Engineer: What kind of surface does this 91-residue minibinder cover? The target is an AraC-like DNA-binding protein from an unclassified Parabacteroides.

Target sequence: MSEMLQVKKLRHWLENDKAYLRKDLRLTDASEVIPVNRTYLSRIFNNHFKCSFSACLLKYRLEESKRLLVEHPEMMVREVALQSGFRTQATFFHAFRQYEQTTPAQYRRSHFQRMNRI

Starting binder: MVEESLARSKRLLRRLRKAASDPDYDFTDMDEEEVRDAILRLEYYIQKYPEDDAIREFVSLLYQIQKIFFPLLGRRRRRRRGDDDDDDDDD

Computed backbone of the complex, before any changes:
């Protein structure tokens, strides 16, 4: 299996199968897609995804959370965290603040007009 | 979802009253987040369902929560957050 095909399969697994929603997902779980060792998987993510596996997961989970915050105004922020693949609201809150430079509630409020059109 | 939203808002109001009555209560950034989200959801419901039978209760909850929240937020801002680098345990 070529390395480019391996990357395509991993990207599909993350983006289409939404593997990032699994709260206990680990790098070695990528063996479900390509049967290679941990060291090789780590290299693929760093070289082709340009981030560690953990950073990639965080990116996907934060994007899902932003979608949920806007599209589901009735969903509590705690529930958004869980539905985005975070184990706890605290982990979600800190990650969201660090990467988005705002809080989930403030992000939702800044899009309040969009929520009213749904 | 309406009944659940009411119940959660009522529980939040009770917790805010307890926090207001205890000057040593640690009103955290996570608590602030929860309150701000509750306010937004109450505002959303009031705008979307102005004819709902429960509308007066939602308006009352919104007012009562805000009345307690803003003084609590001011109390917390007097605390020096800068060196309280362990304000949660990832929980």
């Amino acid at each position: 299996m070529s390395e480019m095909l391996q990357v395509k399969k991993l990207r599909h697994w993350l983006e289409n199968d939404k593997a990032y929603l699994r709260k206990d997902l680990r790098l070695t779980d990528a063996s479900e897609v390509i049967p290679v060792n941990r060291t090789y998987l780590s290299r693929i993510f760093n070289n082709h995804f340009k981030c560690s596996f953990s950073a990639c997961l965080l990116k996907y989970r934060l994007e899902e959370s932003k979608r949920l915050l806007v599209e589901h105004p009735e969903m509590m922020v705690r529930e958004v965290a869980l539905q985005s693949g975070f184990r706890t609201q605290a982990t979600f809150f800190h990650a969201f603040r660090q990467y988005e430079q705002t809080t989930p509630a403030q992000y939702r409020r800044s899009h309040f007009q969009r929520m009213n059109r749904i | 979802m309406v009944e659940e939203s009411l119940a959660r808002s009522k529980r939040l109001l009770r917790r805010l009253r307890k926090a207001a009555s205890d000057p040593d209560y640690d009103f955290t950034d996570m608590d602030e987040e929860e309150v701000r989200d509750a306010i937004l959801r109450l505002e959303y419901y009031i705008q979307k369902y102005p004819e709902d039978d429960a509308i007066r209760e939602f308006v009352s909850l919104l007012y009562q929560i805000q009345k307690i929240f803003f003084p609590l937020l001011g109390r917390r801002r007097r605390r020096r957050r800068g060196d309280d680098d362990d304000d949660d345990d990832d929980d």

Analyst: It covers several helices and adjoining loops, where greasy residues such as the target's Met76, Phe93 and Phe112 mix with the positive charges of Arg97, Arg108 and Arg109. The binder's second helix supplies most of the contacts. All structures and binding changes here are computed predictions, not measurements.

Engineer: Take the starting binder as the template, meaning the best design so far. Might the R41K mutant be expected to bind more poorly?

Analyst: Yes, much poorer binding is expected. The binder's Arg41, in the second helix, rests against the target's loop residues Glu74 and Met76, despite the like charge of target Arg108 nearby. The lysine mutant has no reliable placement on the target. Since lysine keeps the charge, arginine's broad, flat tip may be what matters.

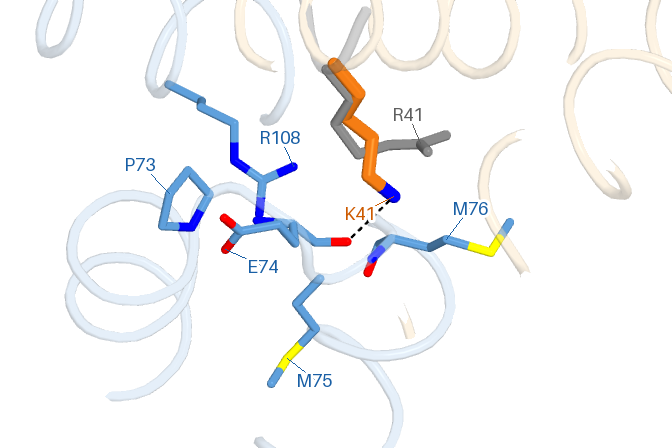
R41K near target Glu74, Met76 and Arg108, with the old side chain gray, the new one orange and target residues blue. The close-ups each come from a single predicted structure, whose polar contacts are dashed; the text goes by what most predictions agree on, which may be fewer bonds.

Engineer: Suppose someone swapped in Y44V. Would that be an upgrade for binding?

Analyst: No, a predicted downgrade. One turn further along, the binder's Tyr44 lies against target Pro73 and Phe112, both natural partners for an aromatic ring. Valine is probably too short to span them, though the mutant's position is uncertain.

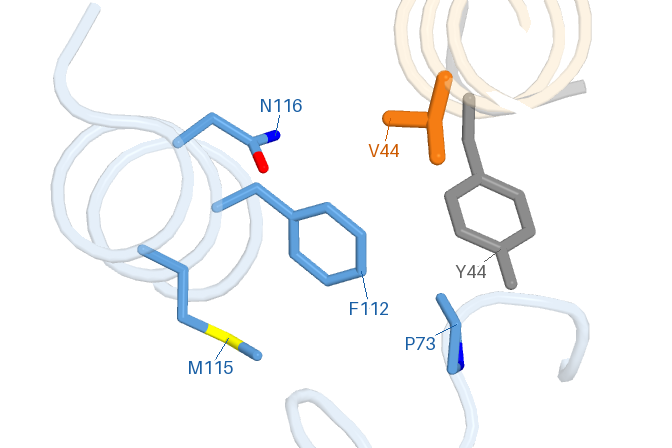
Y44V with target Pro73 and Phe112.

Engineer: What would you expect E33W to do to the strength of binding, if anything?

Analyst: Probably weaken it greatly. Early in the second helix, the binder's Glu33 touches target Phe93 and Ala105 and hydrogen bonds to Thr103 and the Ala105 backbone. No dependable complex emerges with tryptophan, which is bulky and cannot accept hydrogen bonds as a carboxylate does.

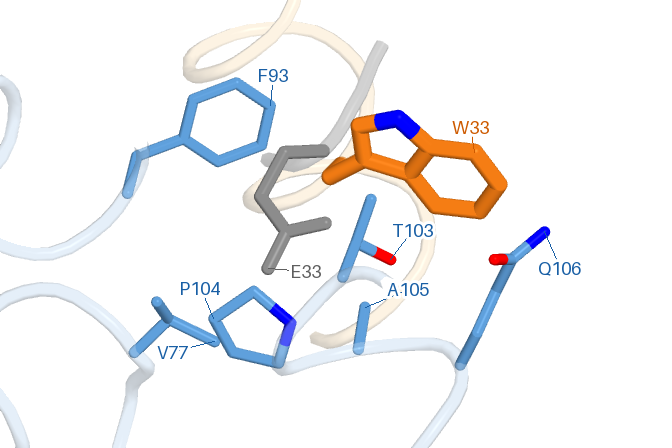
E33W among target Phe93, Thr103 and Ala105.

Engineer: Explain what E43M does to binding.

Analyst: It is predicted to impair binding severely. The binder's Glu43, late in the second helix, forms a salt bridge with target Arg109. Methionine has similar reach but no charge, so losing that bridge is a likely reason the mutant finds no clear seat.

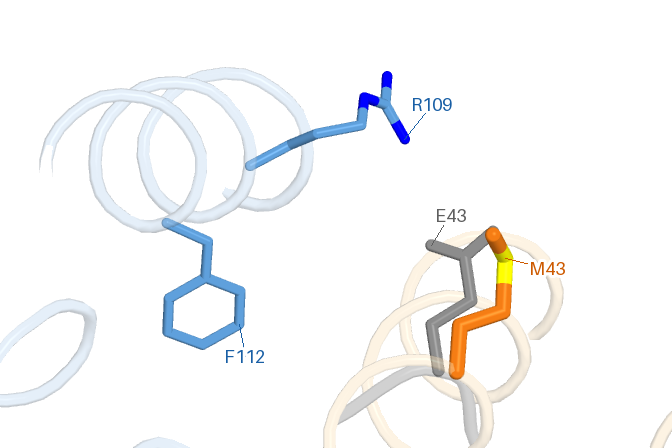
E43M beside target Arg109 and Phe112.

Engineer: Does D37E disrupt the binder's association with the target?

Analyst: Yes, badly, in the prediction. Midway along the helix, the binder's Asp37 touches target Val77, hydrogen bonds to its backbone and pairs with Arg108. Glutamate keeps the charge, yet gives no trustworthy arrangement. Its extra carbon may push the carboxylate past the spot that serves both partners.

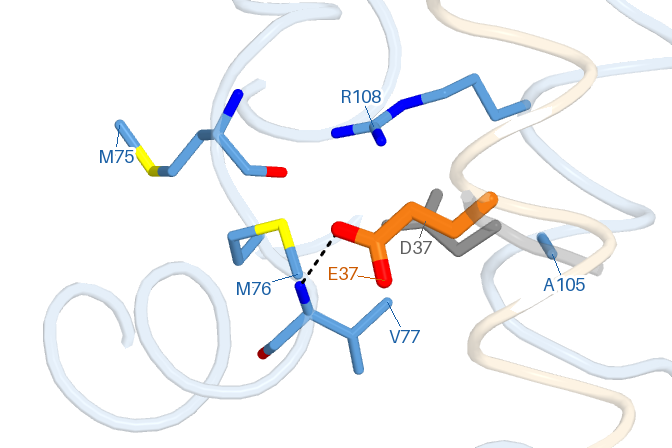
D37E with target Val77 and Arg108.

Engineer: Would the D37S mutant outcompete the template for the target?

Analyst: No, it is predicted to lose by a wide margin. Serine can hydrogen bond, but it is shorter than aspartate and cannot form the salt bridge to target Arg108. Its contacts are unresolved; together with D37E, this suggests that both length and charge count.

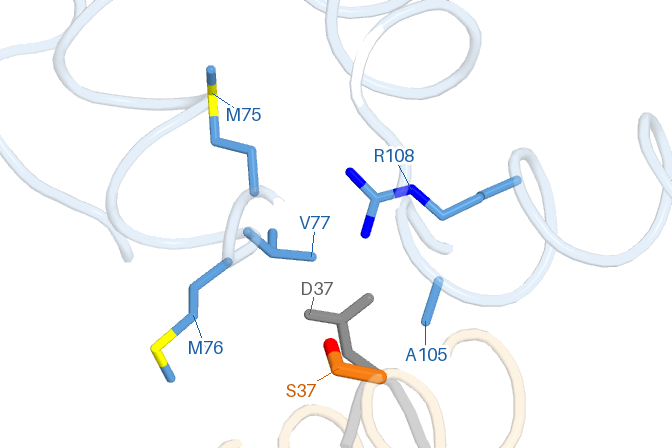
D37S facing target Val77 and Arg108.

Engineer: Might E43Q be expected to bind more poorly?

Analyst: Yes, far more poorly, and without a well-defined complex. Glutamine nearly matches the shape of the binder's Glu43 but is neutral. That points to charge as the useful part of the pairing with target Arg109.

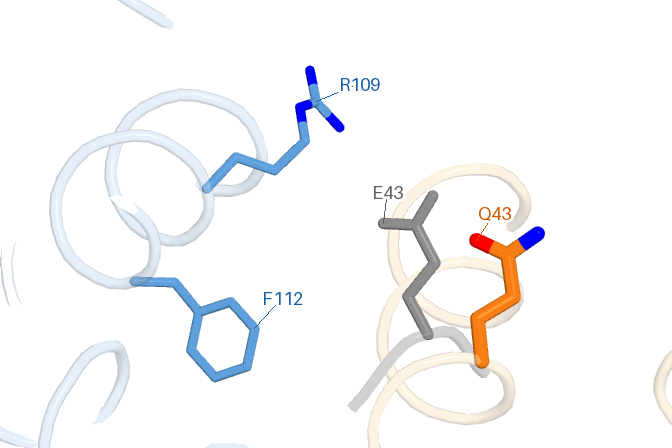
E43Q next to target Arg109 and Phe112.

Engineer: Would swapping in M30F be an upgrade?

Analyst: No, a large predicted downgrade. Near the start of the second helix, the binder's Met30 lies across target Gln89, Ala90 and Phe93. A rigid ring may be unable to follow that surface as flexible methionine does, but the mutant's placement is too doubtful to show a specific clash.

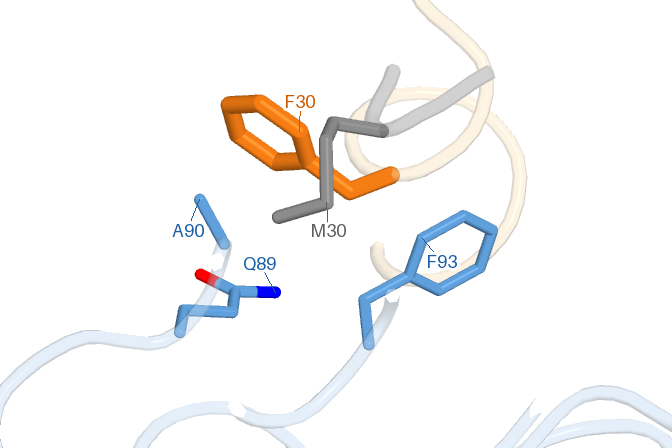
M30F with target Gln89, Ala90 and Phe93.

Engineer: What would you expect from R41L?

Analyst: Probably much weaker binding. Leucine removes the like charge near target Arg108 and might suit Met76, yet no convincing complex forms. With lysine also faring poorly, I infer that neither charge nor greasiness alone replaces arginine's shape against the target's Glu74 and Met76.

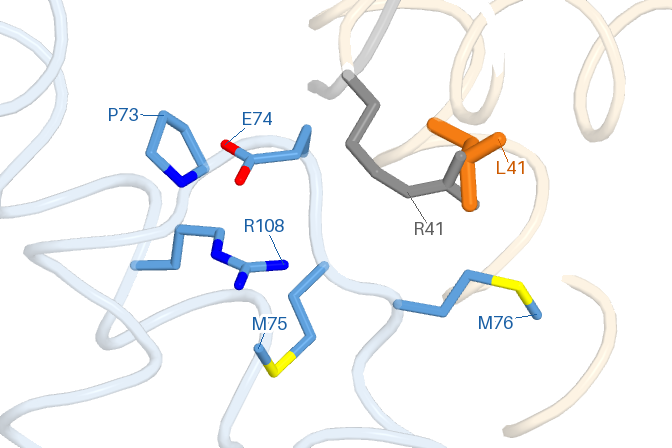
R41L laid onto the earlier design's pose, near target Glu74, Met76 and Arg108.

Engineer: Explain the effect of E33T.

Analyst: It sharply impairs predicted binding and leaves the binder's position unsettled. Threonine's short, neutral side chain probably cannot reproduce glutamate's hydrogen bonds to target Thr103 and the Ala105 backbone. Both a large and a small replacement lacking the carboxylate now fare badly.

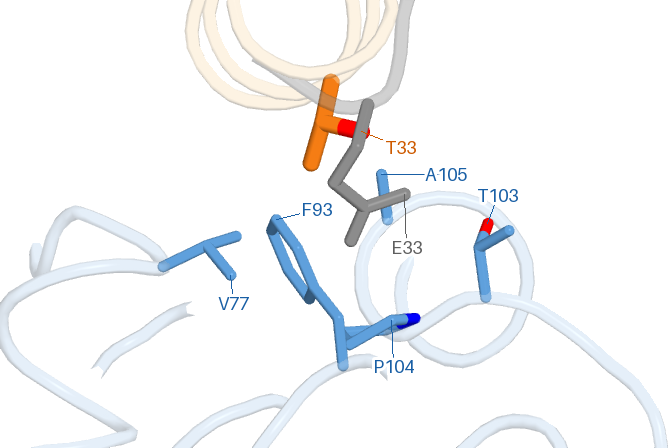
E33T with target Phe93, Thr103 and Ala105.

Engineer: Does L40N disrupt the association?

Analyst: No, it is predicted to promote it. In the middle of the second helix, the binder's Leu40 leans on target Arg108, Arg109 and Phe112. Asparagine keeps touching Arg109 and adds hydrogen bonds to it and to the Ala105 backbone. Satisfying those polar groups seems worth more than the lost packing. This mutant becomes the template.

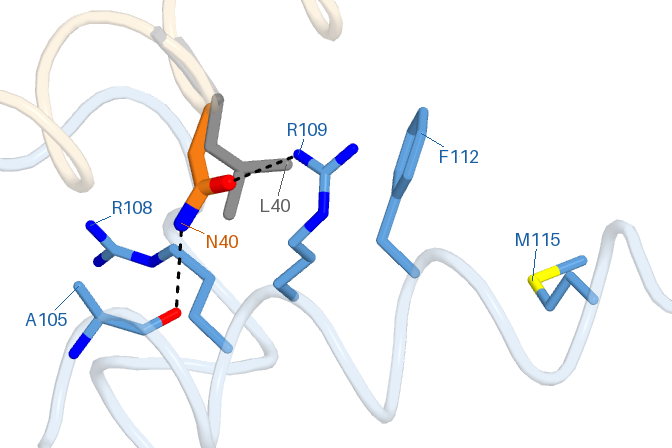
L40N among target Ala105, Arg108, Arg109 and Phe112.

Engineer: Would S5Y outcompete that template?

Analyst: No, it would be expected to lose heavily. The binder's Ser5, in the first helix, has no lasting contact with the target, and the tyrosine mutant cannot be placed reliably. The contacts do not explain this loss.

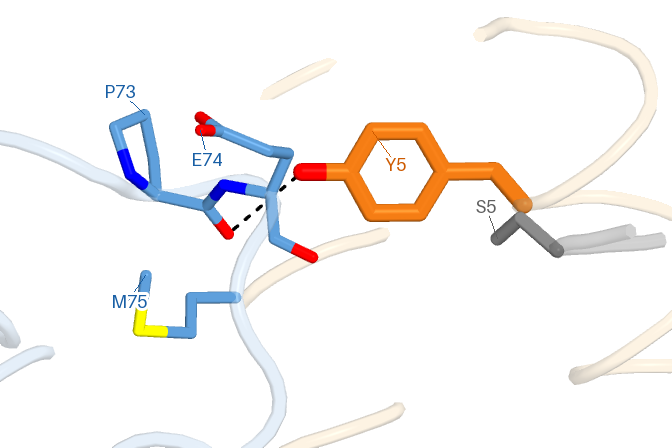
S5Y with target Pro73, Glu74 and Met75.

Engineer: Might the Y44T mutant bind more poorly?

Analyst: Yes, much poorer binding is expected, with no secure placement. Like valine, threonine is small and branched, and it gives up the ring that lies on target Pro73 and Phe112. Keeping a hydroxyl apparently does not make up for the lost reach and surface.

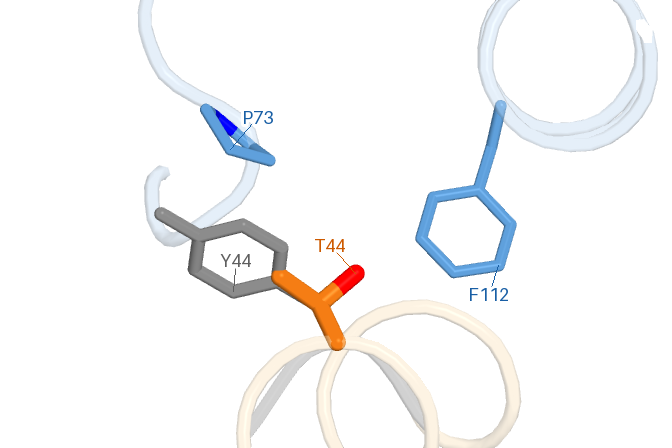
Y44T laid onto the earlier design's pose, beside target Pro73 and Phe112.

Engineer: Suppose someone swapped in Q47K. Is that an upgrade?

Analyst: Yes, a predicted upgrade. The binder's Gln47, toward the end of the second helix, hydrogen bonds to target Asn116 in the starting design but rests on Phe112 in the current template. Lysine makes no persistent target contact, so the contacts leave the gain unexplained. The template now carries L40N and Q47K.

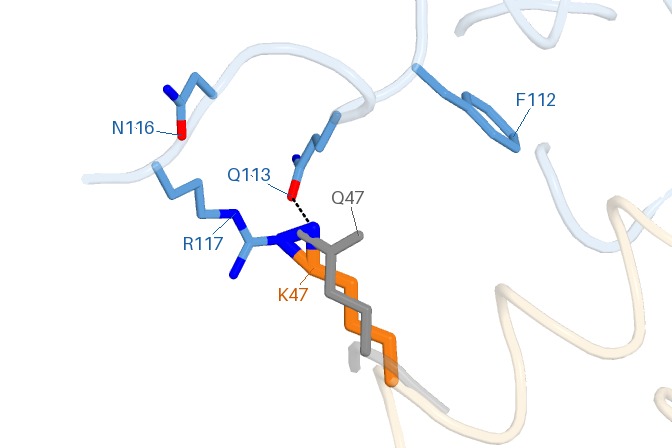
Q47K near target Phe112 and Asn116.

Engineer: What would you expect R36L to do to binding strength?

Analyst: Probably strengthen it. The binder's Arg36, also in the second helix, only grazes target Ala105 and Gln106, whereas leucine settles against both and against Arg109. The closer fit likely helps, as may removing a positive charge from an arginine-rich surface. Elsewhere, binder Arg41 regains contact with target Met76, and binder Lys47 gains a hydrogen bond to Asn116. R36L joins the template.

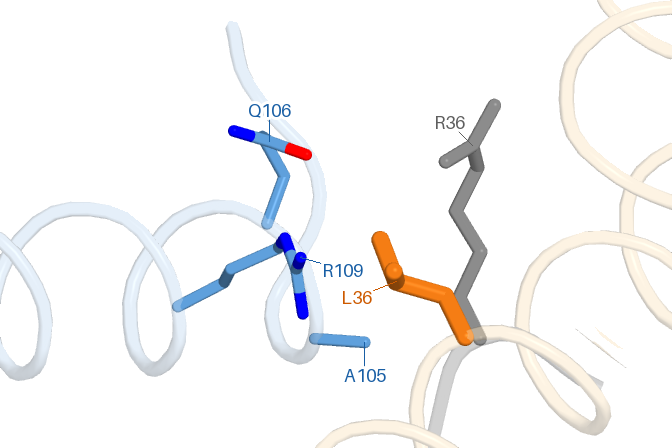
R36L with target Ala105, Gln106 and Arg109.

Engineer: Explain what M30L does.

Analyst: It greatly impairs predicted binding. Leucine retains methionine's contacts with target Ala90 and Phe93 but loses Gln89. The binder's Tyr44 also loses a contact with target Glu74, while Lys47 packs against Asn116. These changes look modest for so large a drop, but alongside M30F they suggest a need for a long, flexible, unbranched chain.

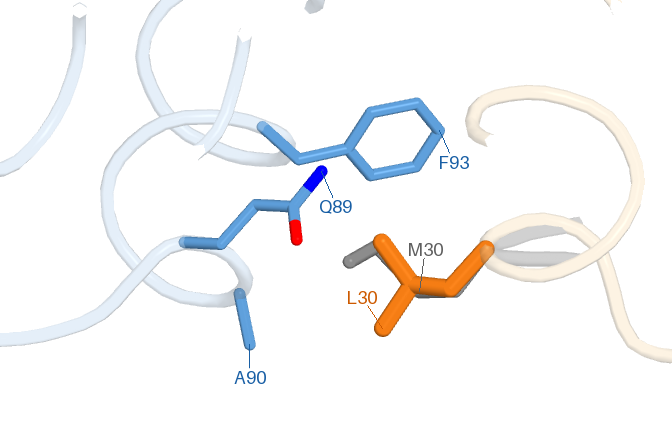
M30L against target Gln89, Ala90 and Phe93.

Engineer: Does D37G disrupt the association?

Analyst: Yes, severe disruption is predicted. Glycine gives up aspartate's hold on target Val77 and Arg108 and merely brushes Ala105, while binder Met30 loses contact with Ala90. Glycine may also loosen the helix, but all three substitutions here fit a need for a carboxylate at aspartate's reach.

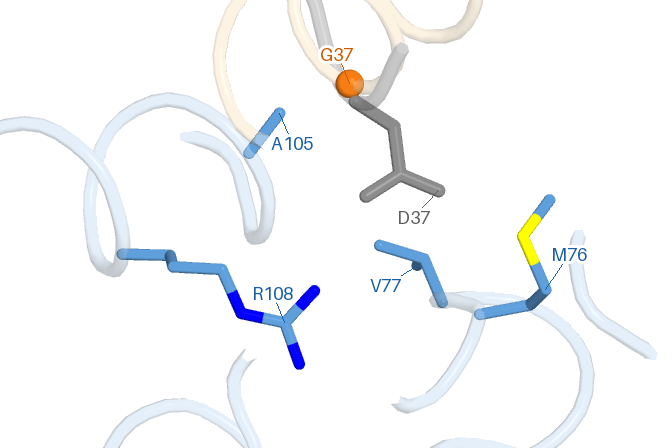
D37G with target Val77, Ala105 and Arg108.

Engineer: Would the E43I mutant outcompete the template?

Analyst: No, it is predicted to lose. Isoleucine trades the salt bridge with target Arg109 for packing against Phe112. Binder Lys47 also packs against target Asn116, while binder Met30 loses Ala90. The new greasy contact apparently does not repay the missing charge, consistent with methionine and glutamine here.

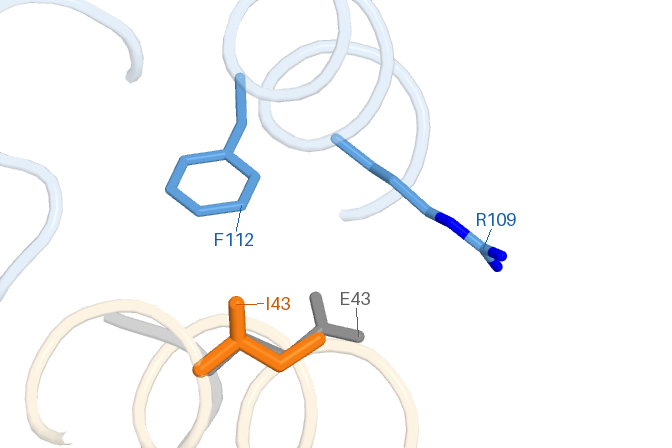
E43I beside target Arg109 and Phe112.

Engineer: Might E33D be expected to bind more poorly?

Analyst: No, it should bind better, by the prediction. Aspartate keeps glutamate's hydrogen bonds to target Thr103 and the Ala105 backbone, still touches Phe93 and Ala105, and adds packing against Thr103, although binder Tyr44 loses its Glu74 contact. Unlike tryptophan and threonine, it preserves the carboxylate, perhaps holding it more snugly on a shorter arm. E33D enters the template.

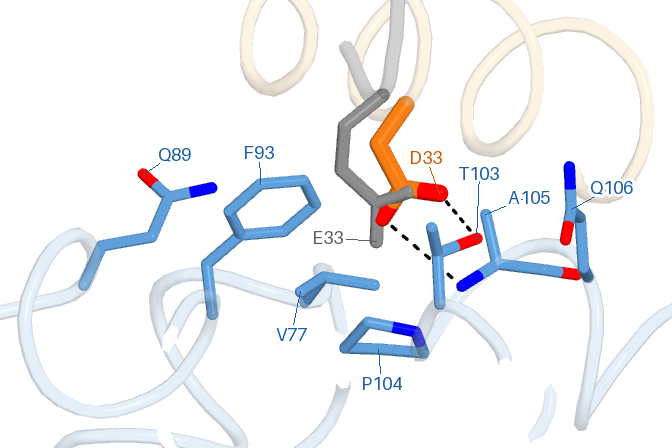
E33D among target Phe93, Thr103 and Ala105.

Engineer: Which design comes out best overall?

Analyst: The one combining E33D, R36L, L40N and Q47K. It is predicted to bind far better than the starting binder, and its modelled interface is well defined.

Final binder: MVEESLARSKRLLRRLRKAASDPDYDFTDMDEDEVLDAINRLEYYIKKYPEDDAIREFVSLLYQIQKIFFPLLGRRRRRRRGDDDDDDDDD

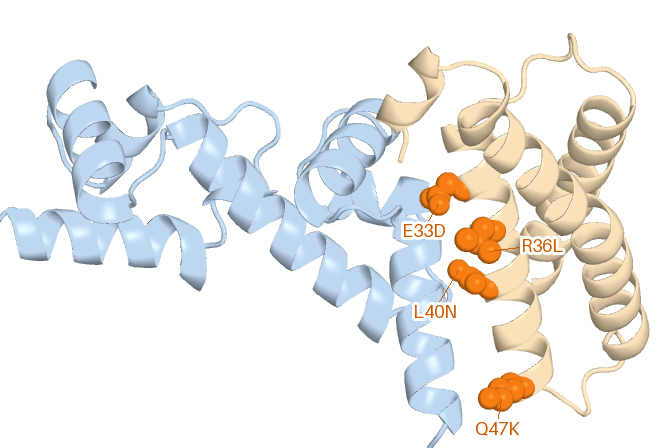
The whole final complex, with the target pale blue, the binder pale orange and the side chains that differ from the start as orange spheres.

Engineer: So what does this target want from a binder?

Analyst: The predictions favor a helix that presents three well-placed acids: Asp33 for target Thr103 and the Ala105 backbone, Asp37 for the Val77 backbone and Arg108, and Glu43 for Arg109. Among them, they favor a compact hydrophobic Leu36 against target Ala105, Gln106 and Arg109, and a polar Asn40 that hydrogen bonds to Arg109 and the Ala105 backbone.

At one end, they favor flexible Met30 across target Gln89, Ala90 and Phe93. At the other, they favor Arg41 on the loop bearing Glu74 and Met76, and the ring of Tyr44 on Pro73. Lysine is preferred to glutamine at binder position 47, though its hydrogen bond to target Asn116 appears only after a further substitution. The binder's Asp29 also pairs with target Arg97, and its Arg8 touches Met76, but neither is varied here.

The predictions argue against neutralizing the acids at binder positions 33, 37 and 43, shrinking Tyr44, or putting tyrosine at position 5. They also warn against trusting a substitution because it looks conservative: D37E, R41K and M30L all keep the general chemistry, and all greatly weaken predicted binding.